Scientist: The target is a TIGR04140 family protein from Thermococcus: MRKKLITAIPPDEVLKIKEISKAKVEIKIREVGLYFGMPRWMVVIDGSDEEVEKFMGVLMRSRAGG

The starting antibody Fv, numbered sequentially along its heavy (HC) and light (LC) chains, is: VH: EVQLVQSGAEVKKPGSSVKVSCKASGGSSSNVAYSWVRQAPGQGLEWMGGILVSVDFANYAQKFQGRVTITADESTSTAYMELSSLRSEDTAVYYCARLSETPKTMTPSWGQGTLVTVSS VL: NFMLTQPHSVSESPGKTVTISCTRSSGSFGKFGVYWYQQRPGSAPTTVIYRNDKRASGVPDRFSGSIDSSSNSASLTISGLKTEDEADYYCQSNDGFGPVAVFGGGTKLTVL

Here is the predicted structure of the unmutated complex.
Amino acid sequence: MRKKLITAIPPDEVLKIKEISKAKVEIKIREVGLYFGMPRWMVVIDGSDEEVEKFMGVLMRSRAGG
Amino acid sequence: EVQLVQSGAEVKKPGSSVKVSCKASGGSSSNVAYSWVRQAPGQGLEWMGGILVSVDFANYAQKFQGRVTITADESTSTAYMELSSLRSEDTAVYYCARLSETPKTMTPSWGQGTLVTVSS
Amino acid sequence: NFMLTQPHSVSESPGKTVTISCTRSSGSFGKFGVYWYQQRPGSAPTTVIYRNDKRASGVPDRFSGSIDSSSNSASLTISGLKTEDEADYYCQSNDGFGPVAVFGGGTKLTVL
């Protein structure tokens, strides 16, 4: 699976989320600039469907409450 | 100041598609985002989706997922929204809004709106 | 995702002050900010407030915005009300994923 998302989570925190999740995924991060005054990054996640969902699960929980 | 001019009003039959354009003039930011927002008669503003132009990344509201496609052409400074499988409930004014990365364009600019009427 | 809740309508007399509220169901206004739009009958929306409390160009200083983090709410305050302020007002915010924009249901301001 290859998943793309746009996030306000900075690159160093995205990499920490990968470590915490223990997901076996490849991550590429590109700066996109501001969106409504906040920096955004495009994160591309490659891996098996199970491993990508494992990473996404931790990422979405770290953003709970908005 | 950025000005947004949308394509003209359309009358469509149920089951057909409509593609609305939004042309920007002025504005020189390299990091442009567009949103498409519709308003049915007597109703509020409803976000349909948006696009980050520099990375060609579109995202859609769940309600419209599978029926809406948002694109942009950087060379013509034009964004597009195409809505398929039209129903009478899709009768609305469709607005584009544009945001760019400069201090003078931190506020969204709005197009004039495009009335789409879906009738049998 | 999250919702933004506004009162359906508010009214007040010319020269008075009105406050329109916007409550966010989850996530923080302090992190993501609020935007306010004015829509007069028959017209496209225009931006009044961006980034919580900043007025768009050409907006009179009698328009102001604020955030209350303890109640996770935002307010648009209009002092010295004029009949030309009669319009629908929408709050809008986003989250950390995107692009996304969530609008409140809108508030009809009547100036009597």

Colleague: All structures and outcomes here are computed predictions, not measurements.

Scientist: The first trial is HC L52W with LC K31D/R51I. HC Leu52 rests on target Ile6 and Tyr35, LC Lys31 grazes Met38, and LC Arg51 touches Gly37 and hydrogen-bonds to Phe36's backbone. Do the edits leave binding unchanged?

Colleague: No, predicted binding goes down. No reliable pose emerges, so contacts can't show which edit is responsible.

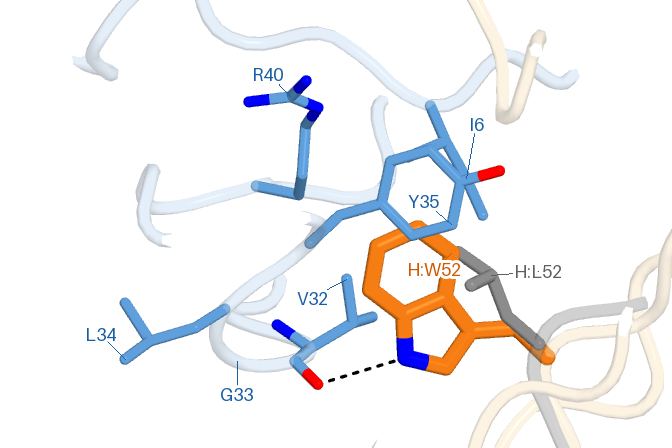
HC L52W near target Ile6 and Tyr35, with the old side chain gray, the new one orange and target residues blue. Throughout, dashed lines are the polar contacts of just the one model drawn; only those that persist from model to model count as bonds in the text.

Scientist: LC Lys31 brushes target Met38, while the backbones of LC Asp95 and Gly96 hydrogen-bond to target Arg40 and Ala8, respectively. Is binding impaired by LC K31R/D95G/G96A?

Colleague: Yes, impaired in the prediction. The binder's placement becomes uncertain, and the edits' effects can't be separated.

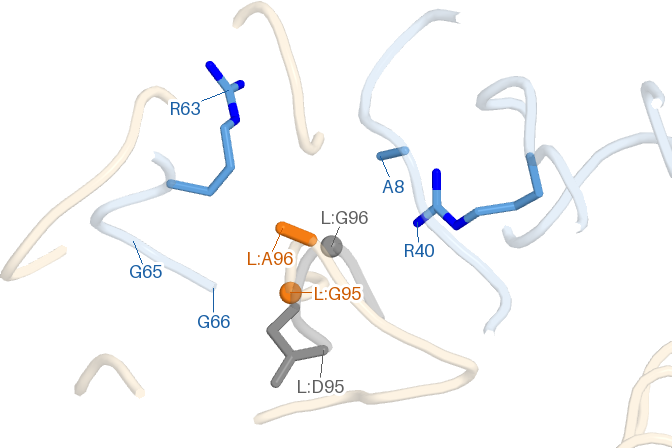
LC D95G/G96A near target Ala8 and Arg40.

Scientist: HC Val55 sits against target Val32 and Met42. Sort HC V55F into one of three bins: stronger binder, weaker binder, or no change.

Colleague: A much weaker predicted binder, with no dependable pose. This hydrophobic spot probably lacks room for a ring.

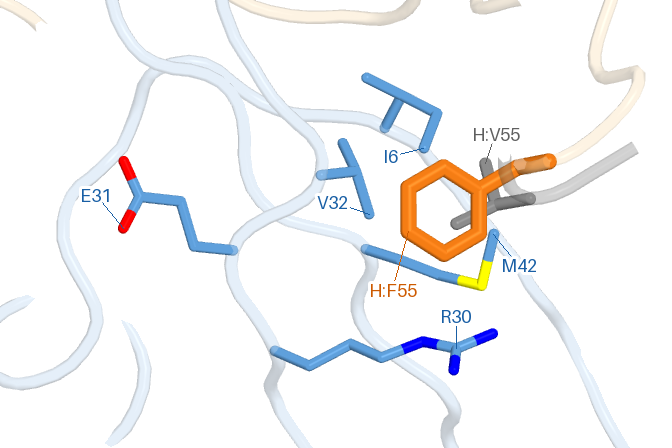
HC V55F near target Val32 and Met42.

Scientist: LC Tyr35 lies against target Phe36 and hydrogen-bonds to its backbone. Does LC Y35F leave binding unchanged?

Colleague: No, modelled binding goes down. The ring still meets target Phe36, but the hydrogen bond goes with the hydroxyl. A new bond from LC Arg51 to target Gly37's backbone apparently doesn't compensate.

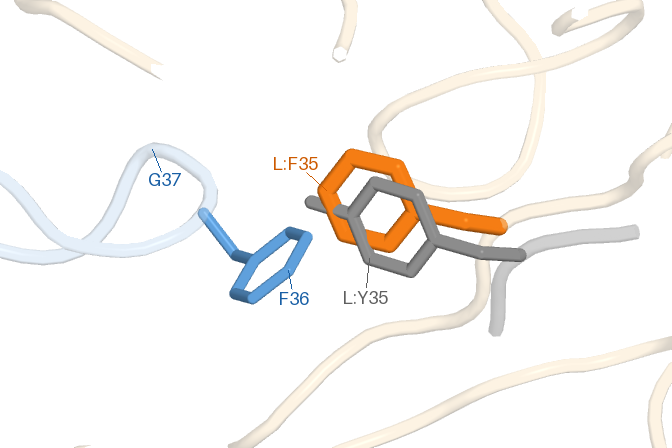
LC Y35F beside target Phe36 and Gly37.

Scientist: HC Ala33 touches target Tyr35. Is binding impaired by HC A33M?

Colleague: Yes, it's predicted to be impaired. Methionine reaches both target Tyr35 and Phe36, so contacts alone don't explain the drop. It may crowd those rings.

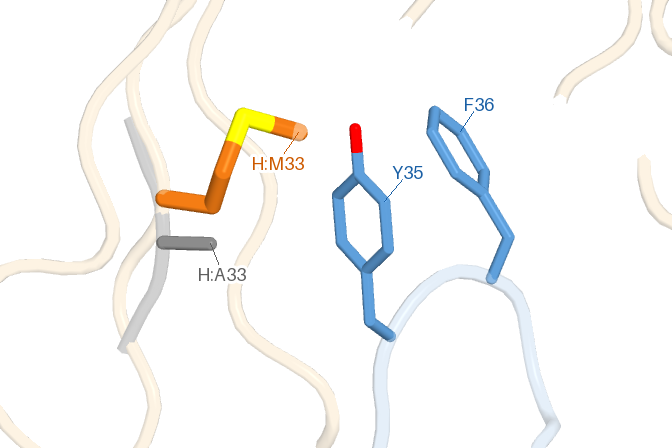
HC A33M beside target Tyr35 and Phe36.

Scientist: In CDR-L3, LC Asn94 contacts target Phe36 and hydrogen-bonds to Arg40. Which bin for LC N94V: stronger, weaker, or no change?

Colleague: A much stronger predicted binder, which becomes the working design. Valine keeps the contact with target Phe36 and gives up the hydrogen bond. A nonpolar neighbor probably suits that ring better than an amide, which is costly to take out of water.

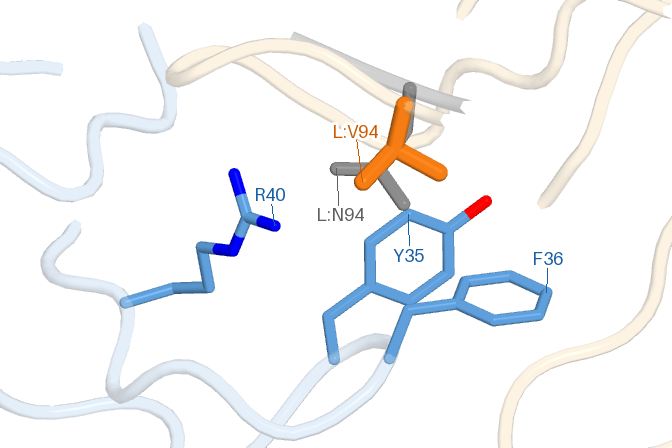
LC N94V near target Tyr35, Phe36 and Arg40.

Scientist: HC Glu101 now lies along target Leu34, Tyr35 and Phe36, hydrogen-bonding to the Phe36 and Gly37 backbone. LC Tyr35 touches target Phe36, and LC Pro99 touches target Tyr35. Does HC E101D with LC Y35M/P99Q leave binding unchanged?

Colleague: No, computed binding falls sharply, and no trustworthy pose remains. Changing several neighbors of the target's aromatic pair together may dismantle its pocket.

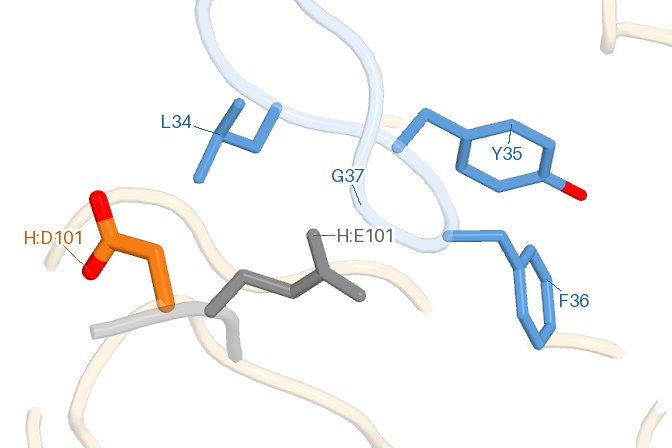
HC E101D overlaid on the working design's pose, near target Leu34 through Gly37.

Scientist: HC Glu101 holds that same stretch, HC Ala33 meets target Tyr35, and LC Gln92 meets target Phe36. Is binding impaired by HC A33K/E101I with LC Q92L?

Colleague: Yes, severely impaired in the prediction, with the pose unresolved. Burying a lysine or losing glutamate's hydrogen bonds could contribute, but no edit is isolated.

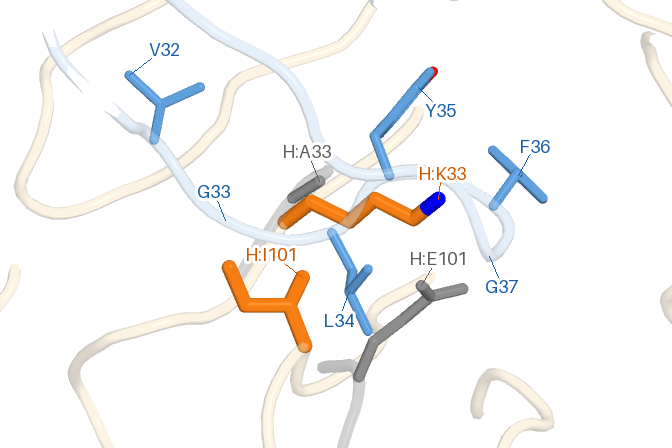
HC A33K/E101I overlaid on the working design's pose, near target Tyr35 and Phe36.

Scientist: HC Ser29, in CDR-H1, has no lasting target contact. Sort HC S29T: stronger, weaker, or no change.

Colleague: Essentially no predicted change, so serine stays. LC Gly96 gains a backbone hydrogen bond to target Thr7, but the new threonine remains off the interface, which probably explains the result.

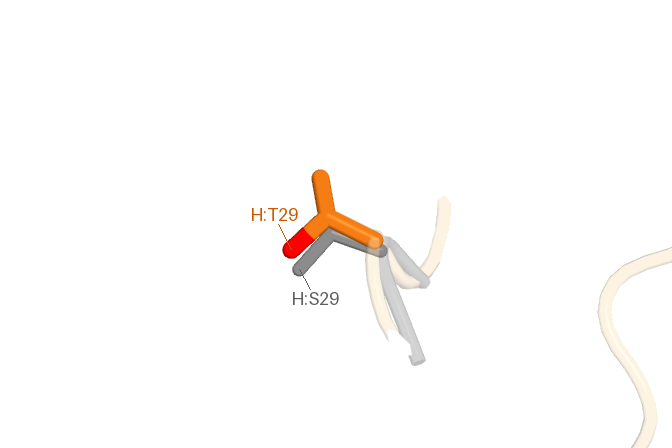
HC S29T, with no target residue close enough to draw.

Scientist: LC Lys31 currently leans on target Met38 and Gly66. Does LC K31L leave binding unchanged?

Colleague: Yes, about unchanged as modelled, and lysine stays. Leucine touches only target Met38, suggesting that neither the positive charge nor the Gly66 contact is essential. HC Glu101 adds a hydrogen bond to target Tyr35's backbone without evident benefit.

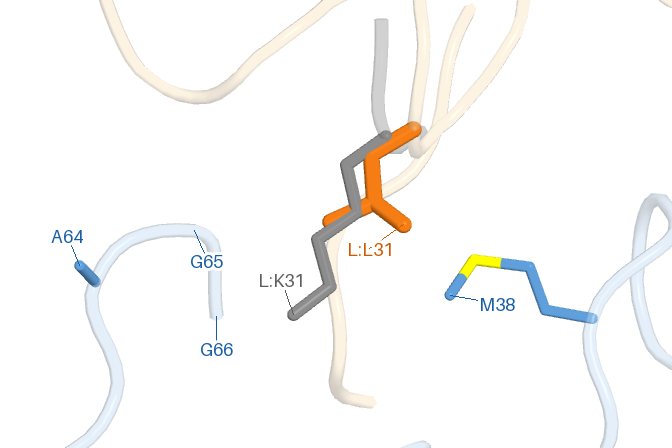
LC K31L near target Met38 and Gly66.

Scientist: LC Pro99 nestles against target Tyr35. Is binding impaired by LC P99I?

Colleague: Yes, predicted binding is badly impaired, and the binder can't be placed reliably. Proline's rigid ring probably both shapes CDR-L3 and fits against the tyrosine in a way isoleucine can't.

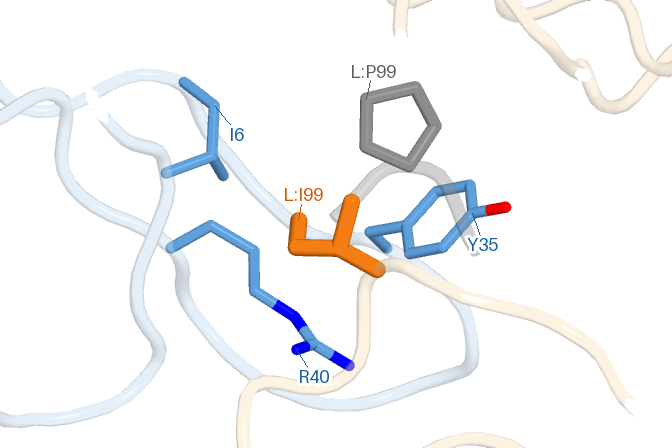
LC P99I overlaid on the working design's pose, near target Ile6, Tyr35 and Arg40.

Scientist: HC Pro108 grazes target Phe36, LC Val34 has no consistent target contact, and LC Gly96's backbone hydrogen-bonds to target Ala8 and Arg40. Is HC P108I with LC V34A/G96V stronger, weaker, or no different?

Colleague: A stronger predicted binder, so all three edits join the working design. LC Val96 keeps those bonds, bonds to target Thr7 too, and touches Ala8, Ile9 and Arg63. HC Ile108 still only grazes target Phe36, and LC Ala34 stays off the interface. Elsewhere, HC Asn31 and Pro103 gain contact with target Leu34, and HC Leu99 with target Tyr35, while LC Phe97 loses a backbone bond to target Arg40. The added packing plausibly helps, but the credit belongs to the set.

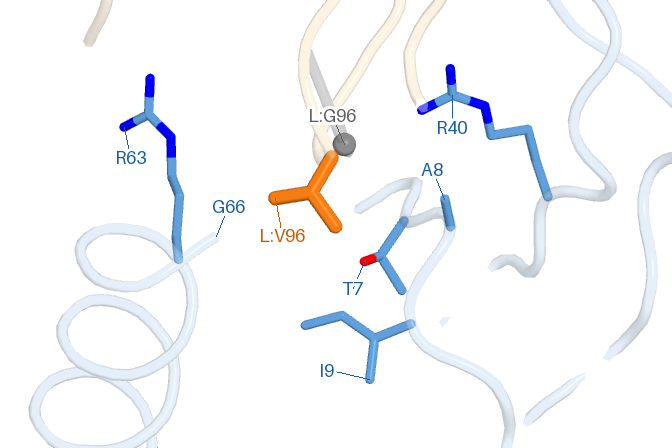
LC G96V near target Thr7, Ala8, Ile9 and Arg63.

Scientist: HC Glu101 still holds target Leu34 through Gly37, LC Phe32 touches target Met38, and LC Gly98 pairs backbones with target Ile6. Does HC E101M with LC F32W/G98V leave binding unchanged?

Colleague: No, expected binding drops steeply, leaving no credible pose. Methionine can't replace glutamate's hydrogen bonds, and the larger LC residues may clash, though their shares are unknown.

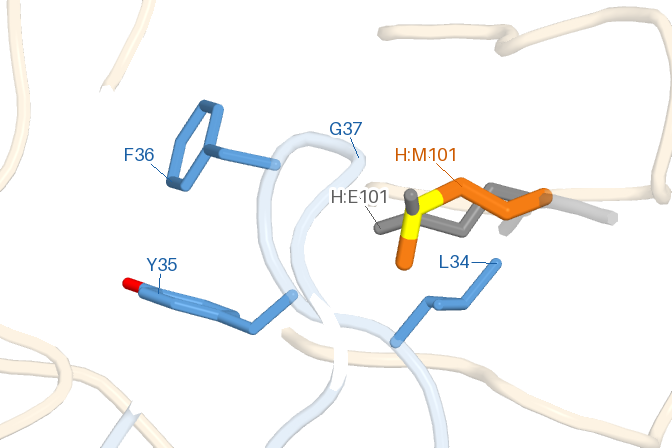
HC E101M near target Leu34 through Gly37.

Scientist: LC Arg51, in CDR-L2, now only skims target Gly37. Is binding impaired by LC R51T?

Colleague: No, it's predicted to be roughly preserved, and arginine stays. Threonine makes no persistent contact, so that light touch seems dispensable.

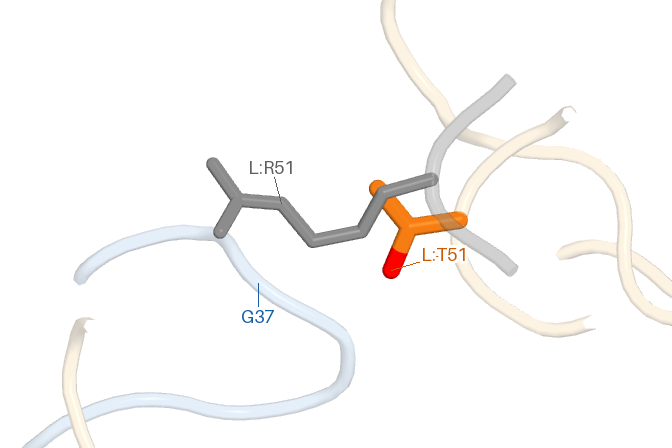
LC R51T near target Gly37.

Scientist: HC Phe57 covers target Lys4, Leu5, Ile6 and Met42. LC Tyr35 touches and hydrogen-bonds to target Phe36, and LC Phe97 sits among target Leu5, Thr7, Ile9, Leu59, Met60 and Arg63. Which bin for HC F57L with LC Y35F/F97Y?

Colleague: A far weaker predicted binder. HC Leu57 keeps only target Ile6, LC Phe35 loses the hydrogen bond, and LC Tyr97 keeps only target Ile9, Met60 and Arg63. Hydrogen bonds to target Tyr35 also rearrange. LC Y35F was unfavorable alone, and the thinner hydrophobic packing probably adds to the cost.

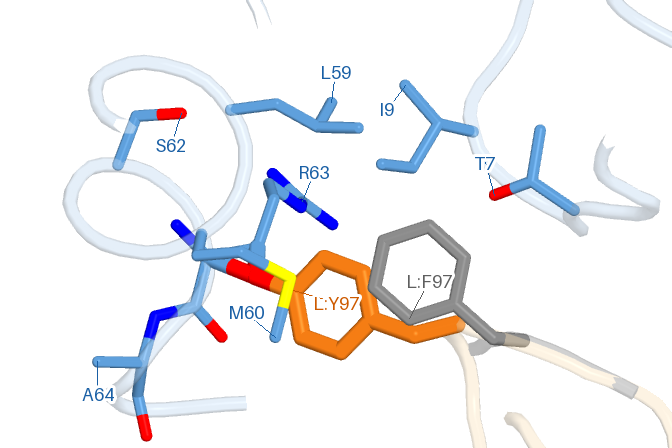
LC F97Y near target Ile9, Leu59, Met60 and Arg63.

Scientist: LC Val100's backbone hydrogen-bonds to target Tyr35. Does LC V100I leave binding unchanged?

Colleague: No, predicted binding goes up, and the edit enters the working design. Isoleucine merely brushes target Tyr35, without that bond, but HC Ile108 now settles against target Phe36, and LC Val94 against target Tyr35. The benefit may be indirect, through a snugger pocket.

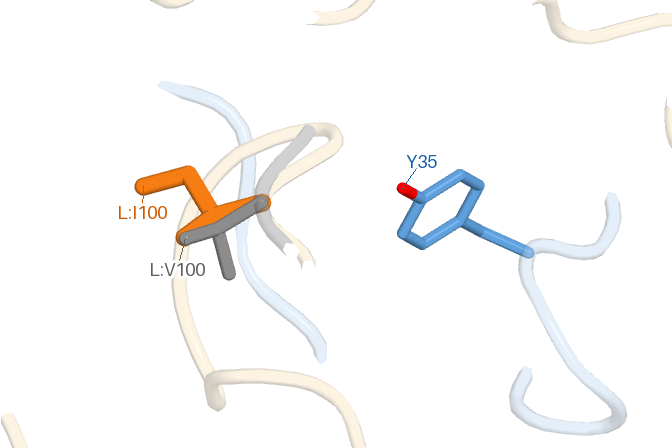
LC V100I beside target Tyr35.

Scientist: LC Val96 touches target Ile9, and its backbone hydrogen-bonds to target Thr7, Ala8 and Arg40. Is binding impaired by LC V96F?

Colleague: Yes, impaired as modelled. The ring contacts target Ala8, Ile9 and Arg63, but the Thr7 bond disappears. LC Lys31 also loses its packing against target Met38, and LC Val94 against target Tyr35. The bulk probably displaces the loop.

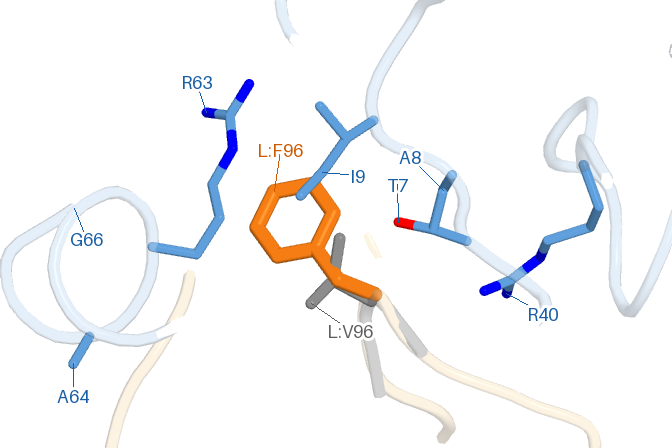
LC V96F near target Thr7, Ala8, Ile9 and Arg63.

Scientist: Which design is best overall?

Colleague: The one carrying HC P108I and LC V34A/N94V/G96V/V100I, predicted to bind far better than the start: VH: EVQLVQSGAEVKKPGSSVKVSCKASGGSSSNVAYSWVRQAPGQGLEWMGGILVSVDFANYAQKFQGRVTITADESTSTAYMELSSLRSEDTAVYYCARLSETPKTMTISWGQGTLVTVSS VL: NFMLTQPHSVSESPGKTVTISCTRSSGSFGKFGAYWYQQRPGSAPTTVIYRNDKRASGVPDRFSGSIDSSSNSASLTISGLKTEDEADYYCQSVDVFGPIAVFGGGTKLTVL

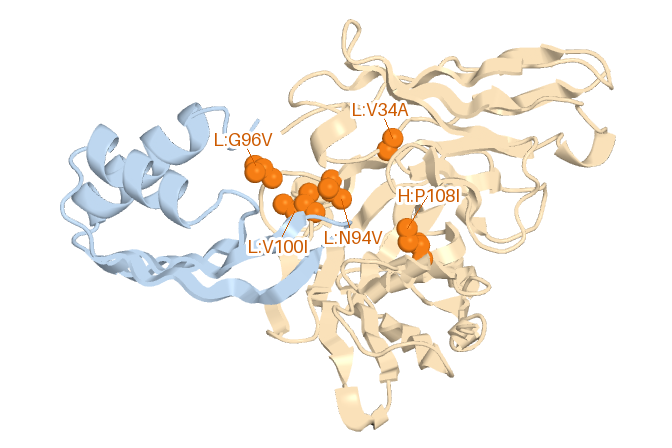
The final complex, with the target pale blue, the binder pale orange and side chains that differ from the start as orange spheres.

Scientist: What does this target want from a binder?

Colleague: The predictions favor a close, largely nonpolar pocket around target Tyr35 and Phe36: small HC Ala33, rigid LC Pro99, and aliphatic HC Leu52, HC Leu99, HC Ile108 and LC Val94, with LC Ile100 nearby. HC Glu101's carboxylate and LC Tyr35's hydroxyl supply hydrogen bonds to the target backbone there.

Along target Ile6 to Ala8, they favor backbone pairing through LC Gly98 and Val96. Flanking it, HC Phe57 covers the target's Lys4 to Ile6 strand, and LC Phe97 reaches its helix at Leu59 and Met60.

HC 29, LC 31 and LC 51 tolerate the single edits tried. The predictions argue against removing LC Tyr35's hydroxyl, trading LC Pro99 for isoleucine, or putting bulky side chains at HC 33, HC 55 or LC 96, even when the larger residue touches more of the target.